Tuning a minibinder against a Corallococcus Nbr1 FW domain protein

The starting design is a helical minibinder of 91 residues, modelled against an Nbr1 FW domain-containing protein from Corallococcus.

Target sequence: MRKQMAVLAAVLFSSVVGCGAESDTDPNDALSLETYSQPIAGDCSDYVSDVNYLDYSNVTKGTTITKKWKIKNCGTTNWTTSYQVVKESGSAGFCTSFTLTSGMSAGSTAEIWATCNVPNTAGQYSANFKVADYNGTKFGDAFWVIVNAQ

Starting binder: DFFERLFEMLEKDPETFVRMMKKVLRKMDSFSPLMYDFPDLLHEIEGSDDPEEMFEKFLRLLVKMKQEEPQAFQQFMRLMMQLYAEEMAKQ

Co-folded model of the target and the binder:
Amino acid sequence: MRKQMAVLAAVLFSSVVGCGAESDTDPNDALSLETYSQPIAGDCSDYVSDVNYLDYSNVTKGTTITKKWKIKNCGTTNWTTSYQVVKESGSAGFCTSFTLTSGMSAGSTAEIWATCNVPNTAGQYSANFKVADYNGTKFGDAFWVIVNAQ
Amino acid sequence: DFFERLFEMLEKDPETFVRMMKKVLRKMDSFSPLMYDFPDLLHEIEGSDDPEEMFEKFLRLLVKMKQEEPQAFQQFMRLMMQLYAEEMAKQ
Repeated sequence: MRKQMAVLAAVLFSSVVGCGAESDTDPNDALSLETYSQPIAGDCSDYVSDVNYLDYSNVTKGTTITKKWKIKNCGTTNWTTSYQVVKESGSAGFCTSFTLTSGMSAGSTAEIWATCNVPNTAGQYSANFKVADYNGTKFGDAFWVIVNAQ
Repeated sequence: DFFERLFEMLEKDPETFVRMMKKVLRKMDSFSPLMYDFPDLLHEIEGSDDPEEMFEKFLRLLVKMKQEEPQAFQQFMRLMMQLYAEEMAKQ
């Protein structure tokens, strides 16, 4: 490994912050029991694959695309139509949060899709999503769309 | 040592390196602004034949994350070590 990489790796292992990351703690996760933010027990979502618009696909600016993913309900809860797909981050105006068209049974795999309006300016656009329960509490894997508009 | 093993993975099997790193990104608690640079780099890795240059860029992004978002960095490192171990167990 080159000298530059060895220096960078040494910086990454430098624990000036202290390794408080180990563990700890705790039973004191009671402070993180803000009931409004904890996922429902048994909620689990796995990203499986992209169905279309692979990362960095070219798209025509000013058009609407339908981005599809294959997602698995890896948990023990059935997702109802009050479950949501929440945009966590990404380009303003490109895609928005949406509700599921139908529920997903525990253990099933299905396609989920978003309608995204591609802005009328050439450039790269992205949006990152997670599934959320009826209270808006996000859980599971993130999944995203990244396109180059031309 | 761990970064040497990661470099070997990038060099010998860049497709697996990229797939594993995308899994790390998907499992992060939140998608911070710094993490927008990682998908771009992973895309660049897919088109590159210079693994040393690519890995140096990767380490520089990690250093930036450690400096600017240390909590995200700690989670990223933990997930990366866990998923690397899971990937090696399949081999």

The binder sits across two surfaces. Its first, fourth and fifth helices gather around the target's greasy N-terminal helix, near M5, L8 and L12. Its second and third helices and the loop between them cover strands and loops around target W144, with salt bridges to D55 and D141. Every structure and binding outcome here comes from computation, with nothing measured.

Each round mutates the parent sequence, meaning the best binder so far.

1. Q: How is binding affected by F2Y and K22Q? A: Very negatively, the prediction says. Binder F2 only grazes target F13, while K22 pairs with target D55 and rests on W144. Glutamine cannot keep that salt bridge, a plausible cost, but the variant has no reliable pose to inspect.

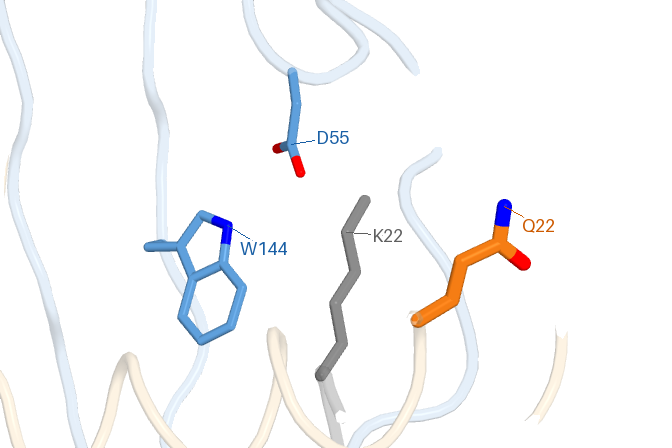
K22Q near target D55 and W144, overlaid on the parent's pose, with the old side chain gray, the new one orange and target residues blue. The close-ups each come from a single predicted structure, whose polar contacts are dashed; only those that persist from model to model count as bonds in the text.

2. Q: Could L25A and R26E boost affinity? A: No, predicted binding falls sharply. Both original residues lean on target W144, and R26 also touches Y47, D141 and A142. Alanine offers less surface, and glutamate would put negative charge near target D141. Either could explain why no convincing pose emerges.

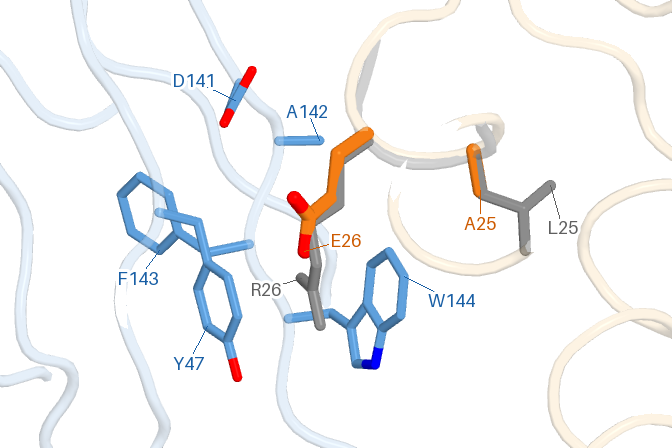
L25A and R26E overlaid on the parent's pose, near target Y47, D141, A142 and W144.

3. Q: Should S30L be avoided? A: Yes, modelled binding drops. Neither side chain at this loop position touches the target consistently. Neighboring D29 loses its backbone hydrogen bond to target K130, so leucine may disturb the loop's shape.

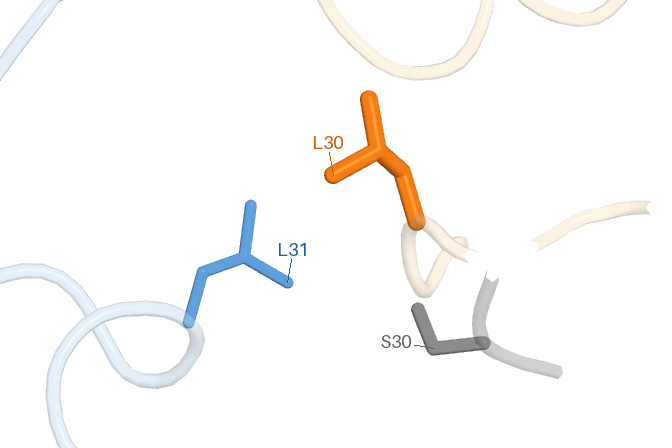
S30L near target L31, with the old binder overlaid on the new pose.

4. Q: What do F31N, H43L and R60L do to binding? A: They are predicted to weaken it. Binder position 31 trades packing on target N128 for a hydrogen bond to the E88 backbone, while the new leucines keep their predecessors' contacts with target Y56 and L8. Losing the aromatic ring is one suspect, though D29 also lets go of target K130.

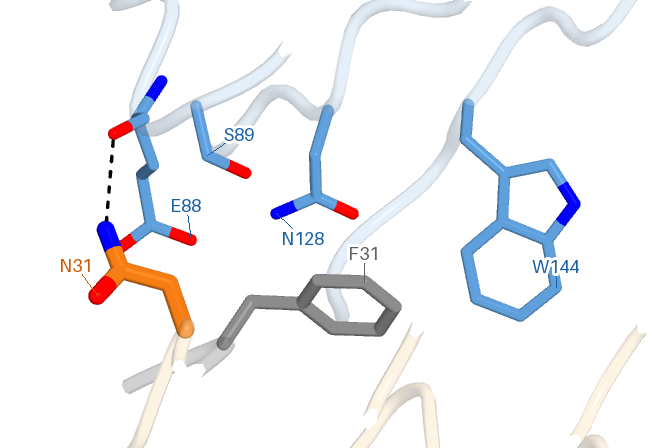
F31N beside target E88, S89, N128 and W144.

5. Q: Could L25F and F73I strengthen binding? A: No, it is expected to stay level, and the parent sequence stands. In the binder's fifth helix, isoleucine covers target L12 as phenylalanine did. F25 loses steady contact with target W144, perhaps offset by new contacts such as binder P39 against target I146.

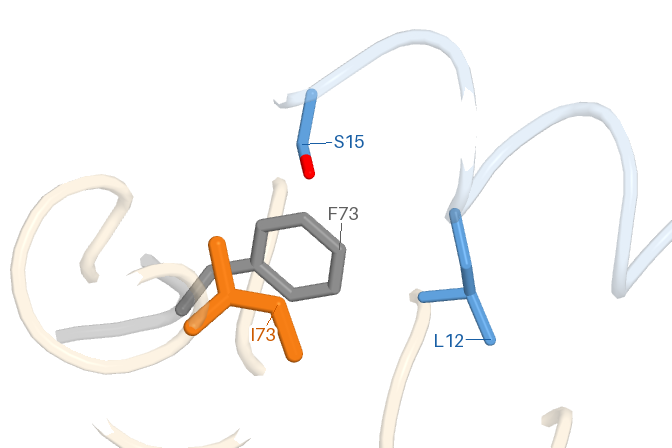
F73I beside target L12 and S15.

6. Q: Should D40S be avoided? A: No, it boosts predicted binding and becomes the parent sequence. In the third helix, serine keeps the backbone hydrogen bond to target Y56 and gives up aspartate's side-chain bond. Binder S32 now bonds to target S89 and P33 settles against N128 and W144, while binder Y36 leaves S89. A small, neutral residue may let this region seat better.

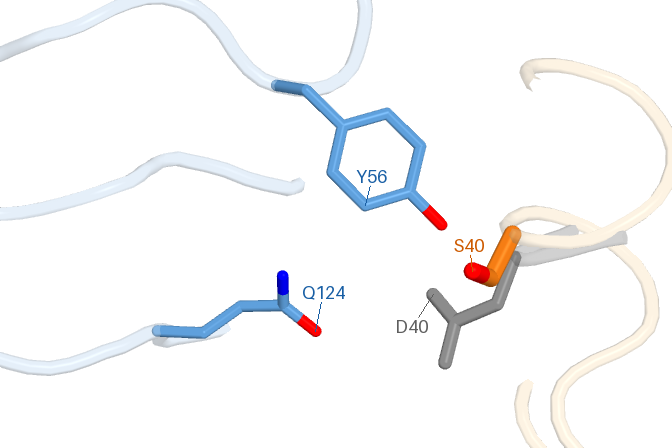
D40S beside target Y56 and Q124.

7. Q: How does binding respond to M28W and M77K? A: It is predicted to suffer badly. Binder M28's backbone bonds to target K130, which W28 hardly reaches. Position 77, previously without a steady partner, now brings a charge to the edge of oily target L12 and F13. Binder K22 also slips off target W144, and the blame cannot be divided between the mutations.

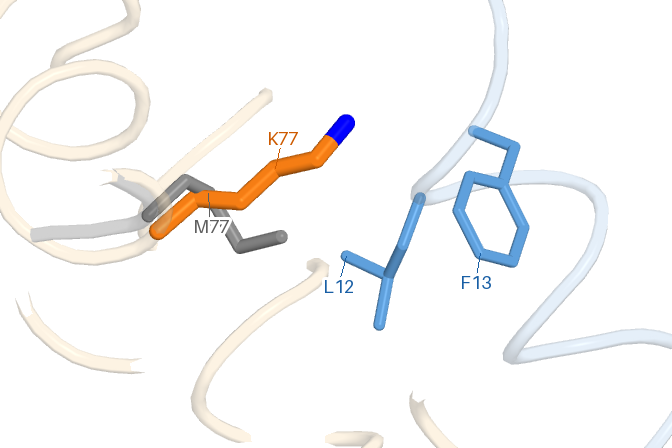
M77K near target L12 and F13.

8. Q: Could K22S raise affinity? A: No, predicted binding goes down. Serine loses both the salt bridge to target D55 and the packing on W144. This lone mutation suggests that lysine does two jobs, with its charged tip meeting the acid and its carbon chain lying on the ring.

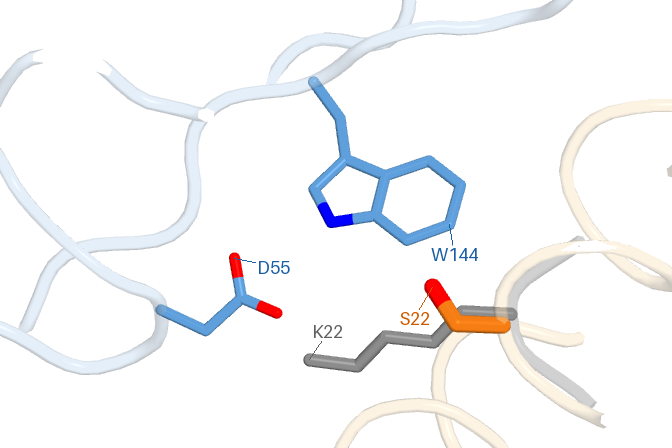
K22S near target D55 and W144.

9. Q: Are K22R and L62F best avoided? A: As a pair, yes: computed binding drops. Arginine keeps the charge but only brushes target D55 and W144, while F62 touches target L12 as leucine did. Position 22 may need lysine's shape too, although the bulkier F62 could contribute.

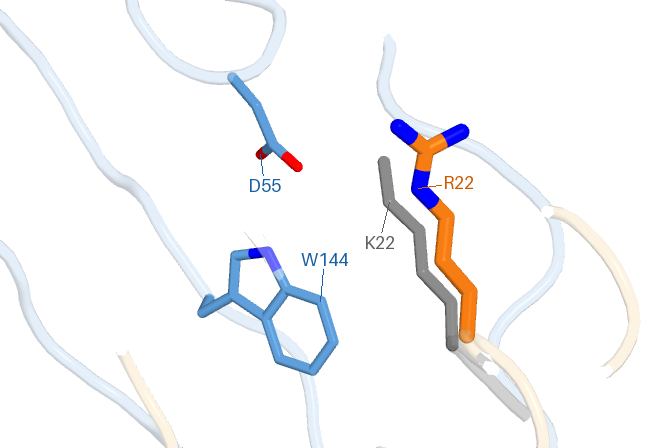
K22R near target D55 and W144.

10. Q: How is binding affected by K27H and S40H? A: The prediction is much worse, with no trustworthy pose. Mostly neutral histidine is a poor substitute in binder K27's salt bridge to target D141, and a ring at position 40 adds bulk beside target Y56. Either might be responsible.

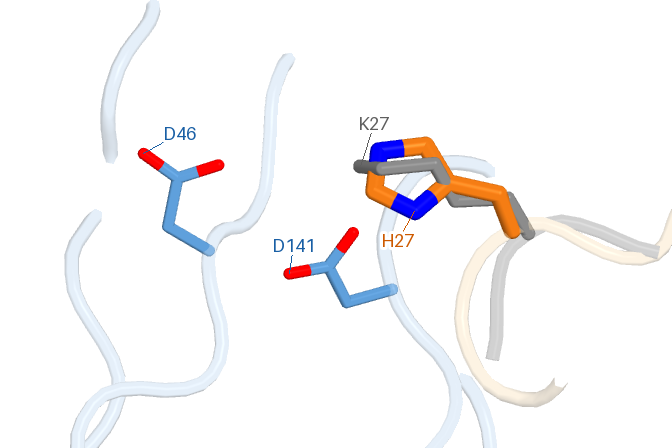
K27H near target D46 and D141.

11. Q: Could R26H, S32Q and E52D improve binding? A: No, expected binding falls steeply. Binder H26 holds on to target Y47, W144 and the A142 backbone but loses D141. Q32 drops serine's hydrogen bond to target S89, and the shorter D52 loses the salt bridge to target R2. These losses may add up.

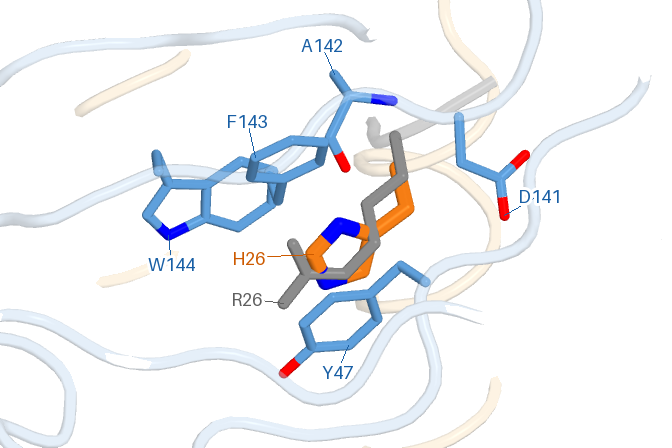
R26H among target Y47, D141, A142 and W144.

12. Q: Should K27L and V63A be avoided? A: Together, yes: predicted binding drops heavily, and the pose becomes uncertain. Leucine cannot pair with target D141, and alanine shrinks the fourth-helix side chain that meets target V11 and L12. Both surfaces plausibly lose some grip.

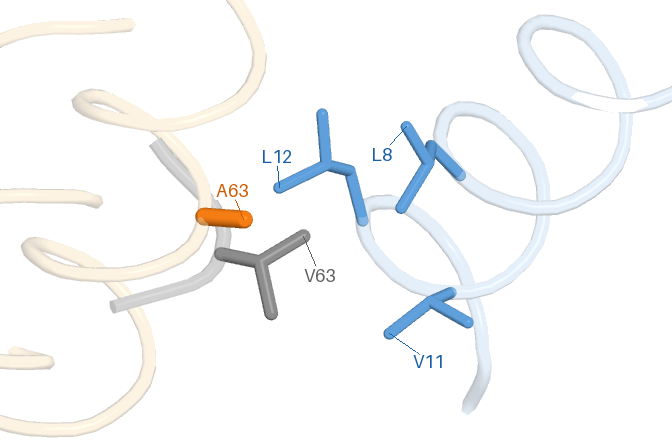
V63A overlaid on the parent's pose, near target L8, V11 and L12.

13. Q: What happens to binding with P33K and S40Y? A: It weakens in the model. Binder K33 abandons proline's packing on target N128 and W144, and S32 loses target S89. Y40 keeps the backbone bond to target Y56, but its ring finds no steady partner. Removing the rigid proline may unsettle the loop.

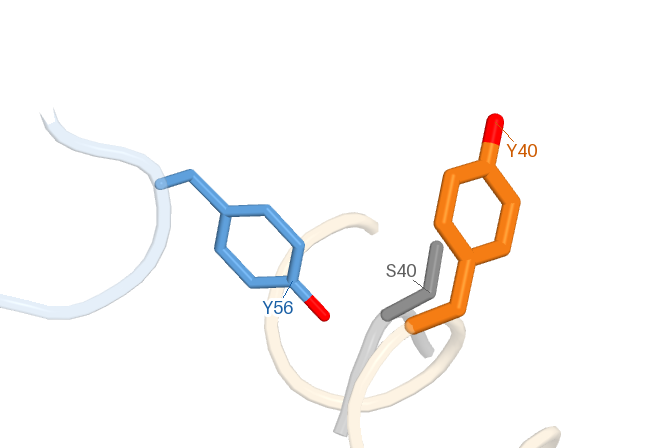
S40Y beside target Y56.

14. Q: Could E4S, L25M and F73K boost affinity? A: No, they are predicted to lower it. Binder position 4 has no steady contact before or after, and M25 still rests on target W144. K73 stays against target L12 and bonds to its backbone, but a charge may suit this greasy spot less than phenylalanine or isoleucine does.

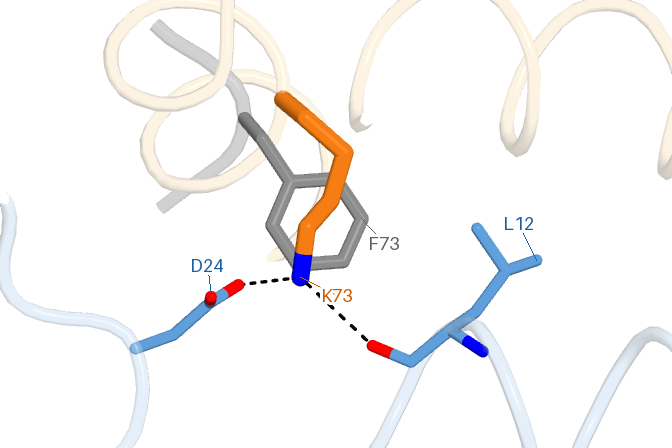
F73K with target L12 and D24.

15. Q: Should S32L, E56S and M77L be avoided? A: In combination, yes: modelled binding is far poorer, with no dependable pose. Leucine cannot make binder S32's hydrogen bond to target S89. E56 only skims target Q4, M5 and L8, and M77 has no steady partner, so the contacts hardly explain a fall this large.

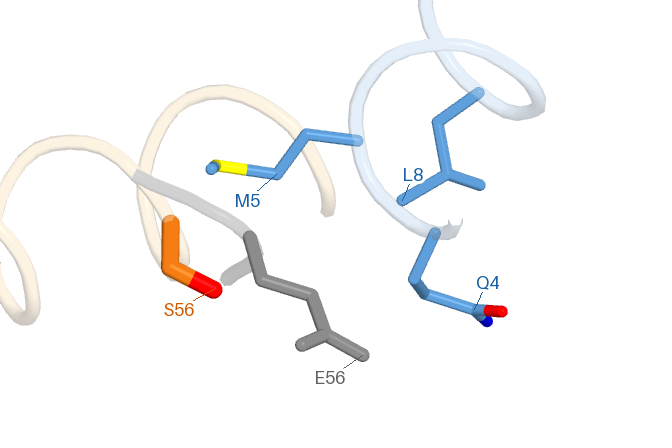
E56S overlaid on the parent's pose, near target Q4, M5 and L8.

16. Q: How is binding affected by P39L and K66Q? A: Positively, in the prediction, and both enter the parent sequence. Binder L39 keeps proline's contact with target I146 and adds W144, a natural match for a greasy side chain. Q66 swaps a bond to the target S14 backbone for one to S15. Binder F31 also takes over from P33 against target N128 and W144.

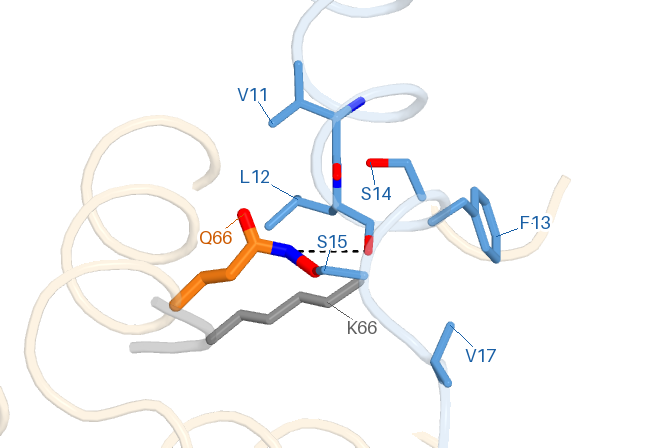
K66Q beside target V11, L12, S14 and S15.

17. Q: Could Q66K boost binding? A: No, computed binding stays about level, so the parent sequence keeps glutamine. Lysine again bonds to the backbone of target V11, L12 and S14, giving up S15. Since this reversal leaves P39L in place, the leucine probably supplies the previous round's gain.

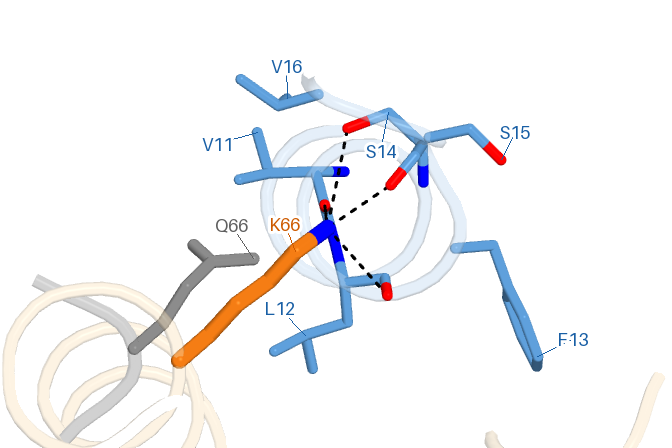
Q66K beside target V11, L12, S14 and S15.

18. Q: Should F31Y, F55R and Q66D be avoided? A: No, they boost predicted binding, and all are kept. Binder Y31 lies against target E88, S89 and N128 and hydrogen-bonds to S89, while binder M35 moves onto N128 and W144. R55 gives up phenylalanine's contact with target M5, and D66 retains just the bond to target S15. Tyrosine's ring and hydroxyl look well suited to this polar patch, but no variant isolates their effect.

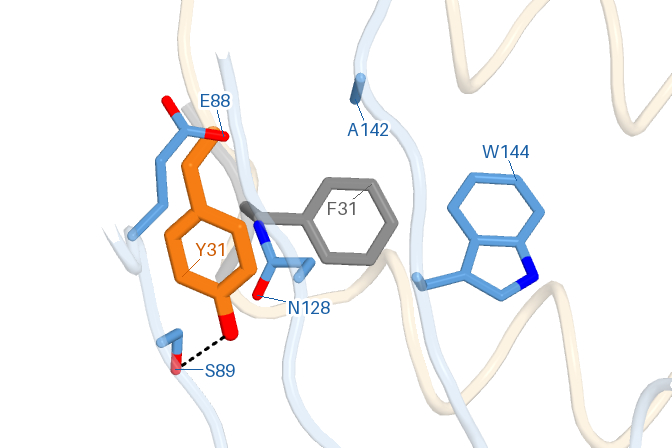
F31Y among target E88, S89, N128 and W144.

The best design comes from round 18 and carries F31Y, P39L, D40S, F55R and K66D. It has a confidently modelled interface and is predicted to bind far better than the start.

Final binder: DFFERLFEMLEKDPETFVRMMKKVLRKMDSYSPLMYDFLSLLHEIEGSDDPEEMREKFLRLLVKMDQEEPQAFQQFMRLMMQLYAEEMAKQ

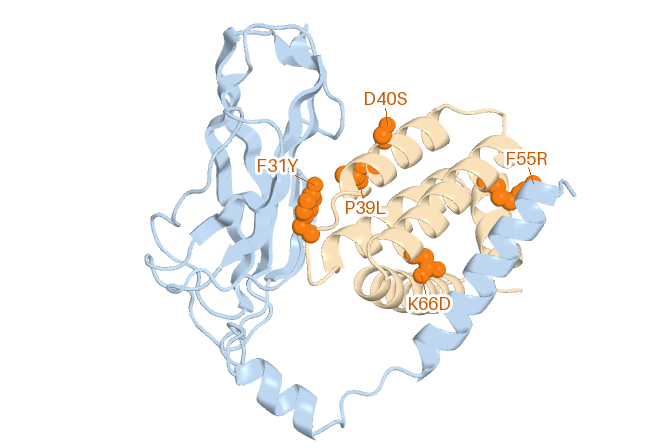
The final complex, with the target pale blue, the binder pale orange and side chains that differ from the start as orange spheres.

So what does this target want? The predictions favor covering its W144 and I146 with nonpolar surface, notably leucine at binder position 39, and meeting the nearby acids with positive charge. That means lysine at 22 for target D55 and, on less direct evidence, K27 and R26 near target D141. They also favor a small serine at binder 40 beside target Y56, and probably an aromatic at 31, with tyrosine reaching target S89.

Along the target's N-terminal helix, the models favor hydrophobic side chains at binder 59, 62, 63 and 73, while 66 accepts several polar ones. They argue against serine at 22 and leucine at 30. More tentatively, since these mutations come in groups, avoid removing the positive charge at 26 or 27, adding bulk at 28 or 40, or placing lysine at 73 or 77 beside target L12.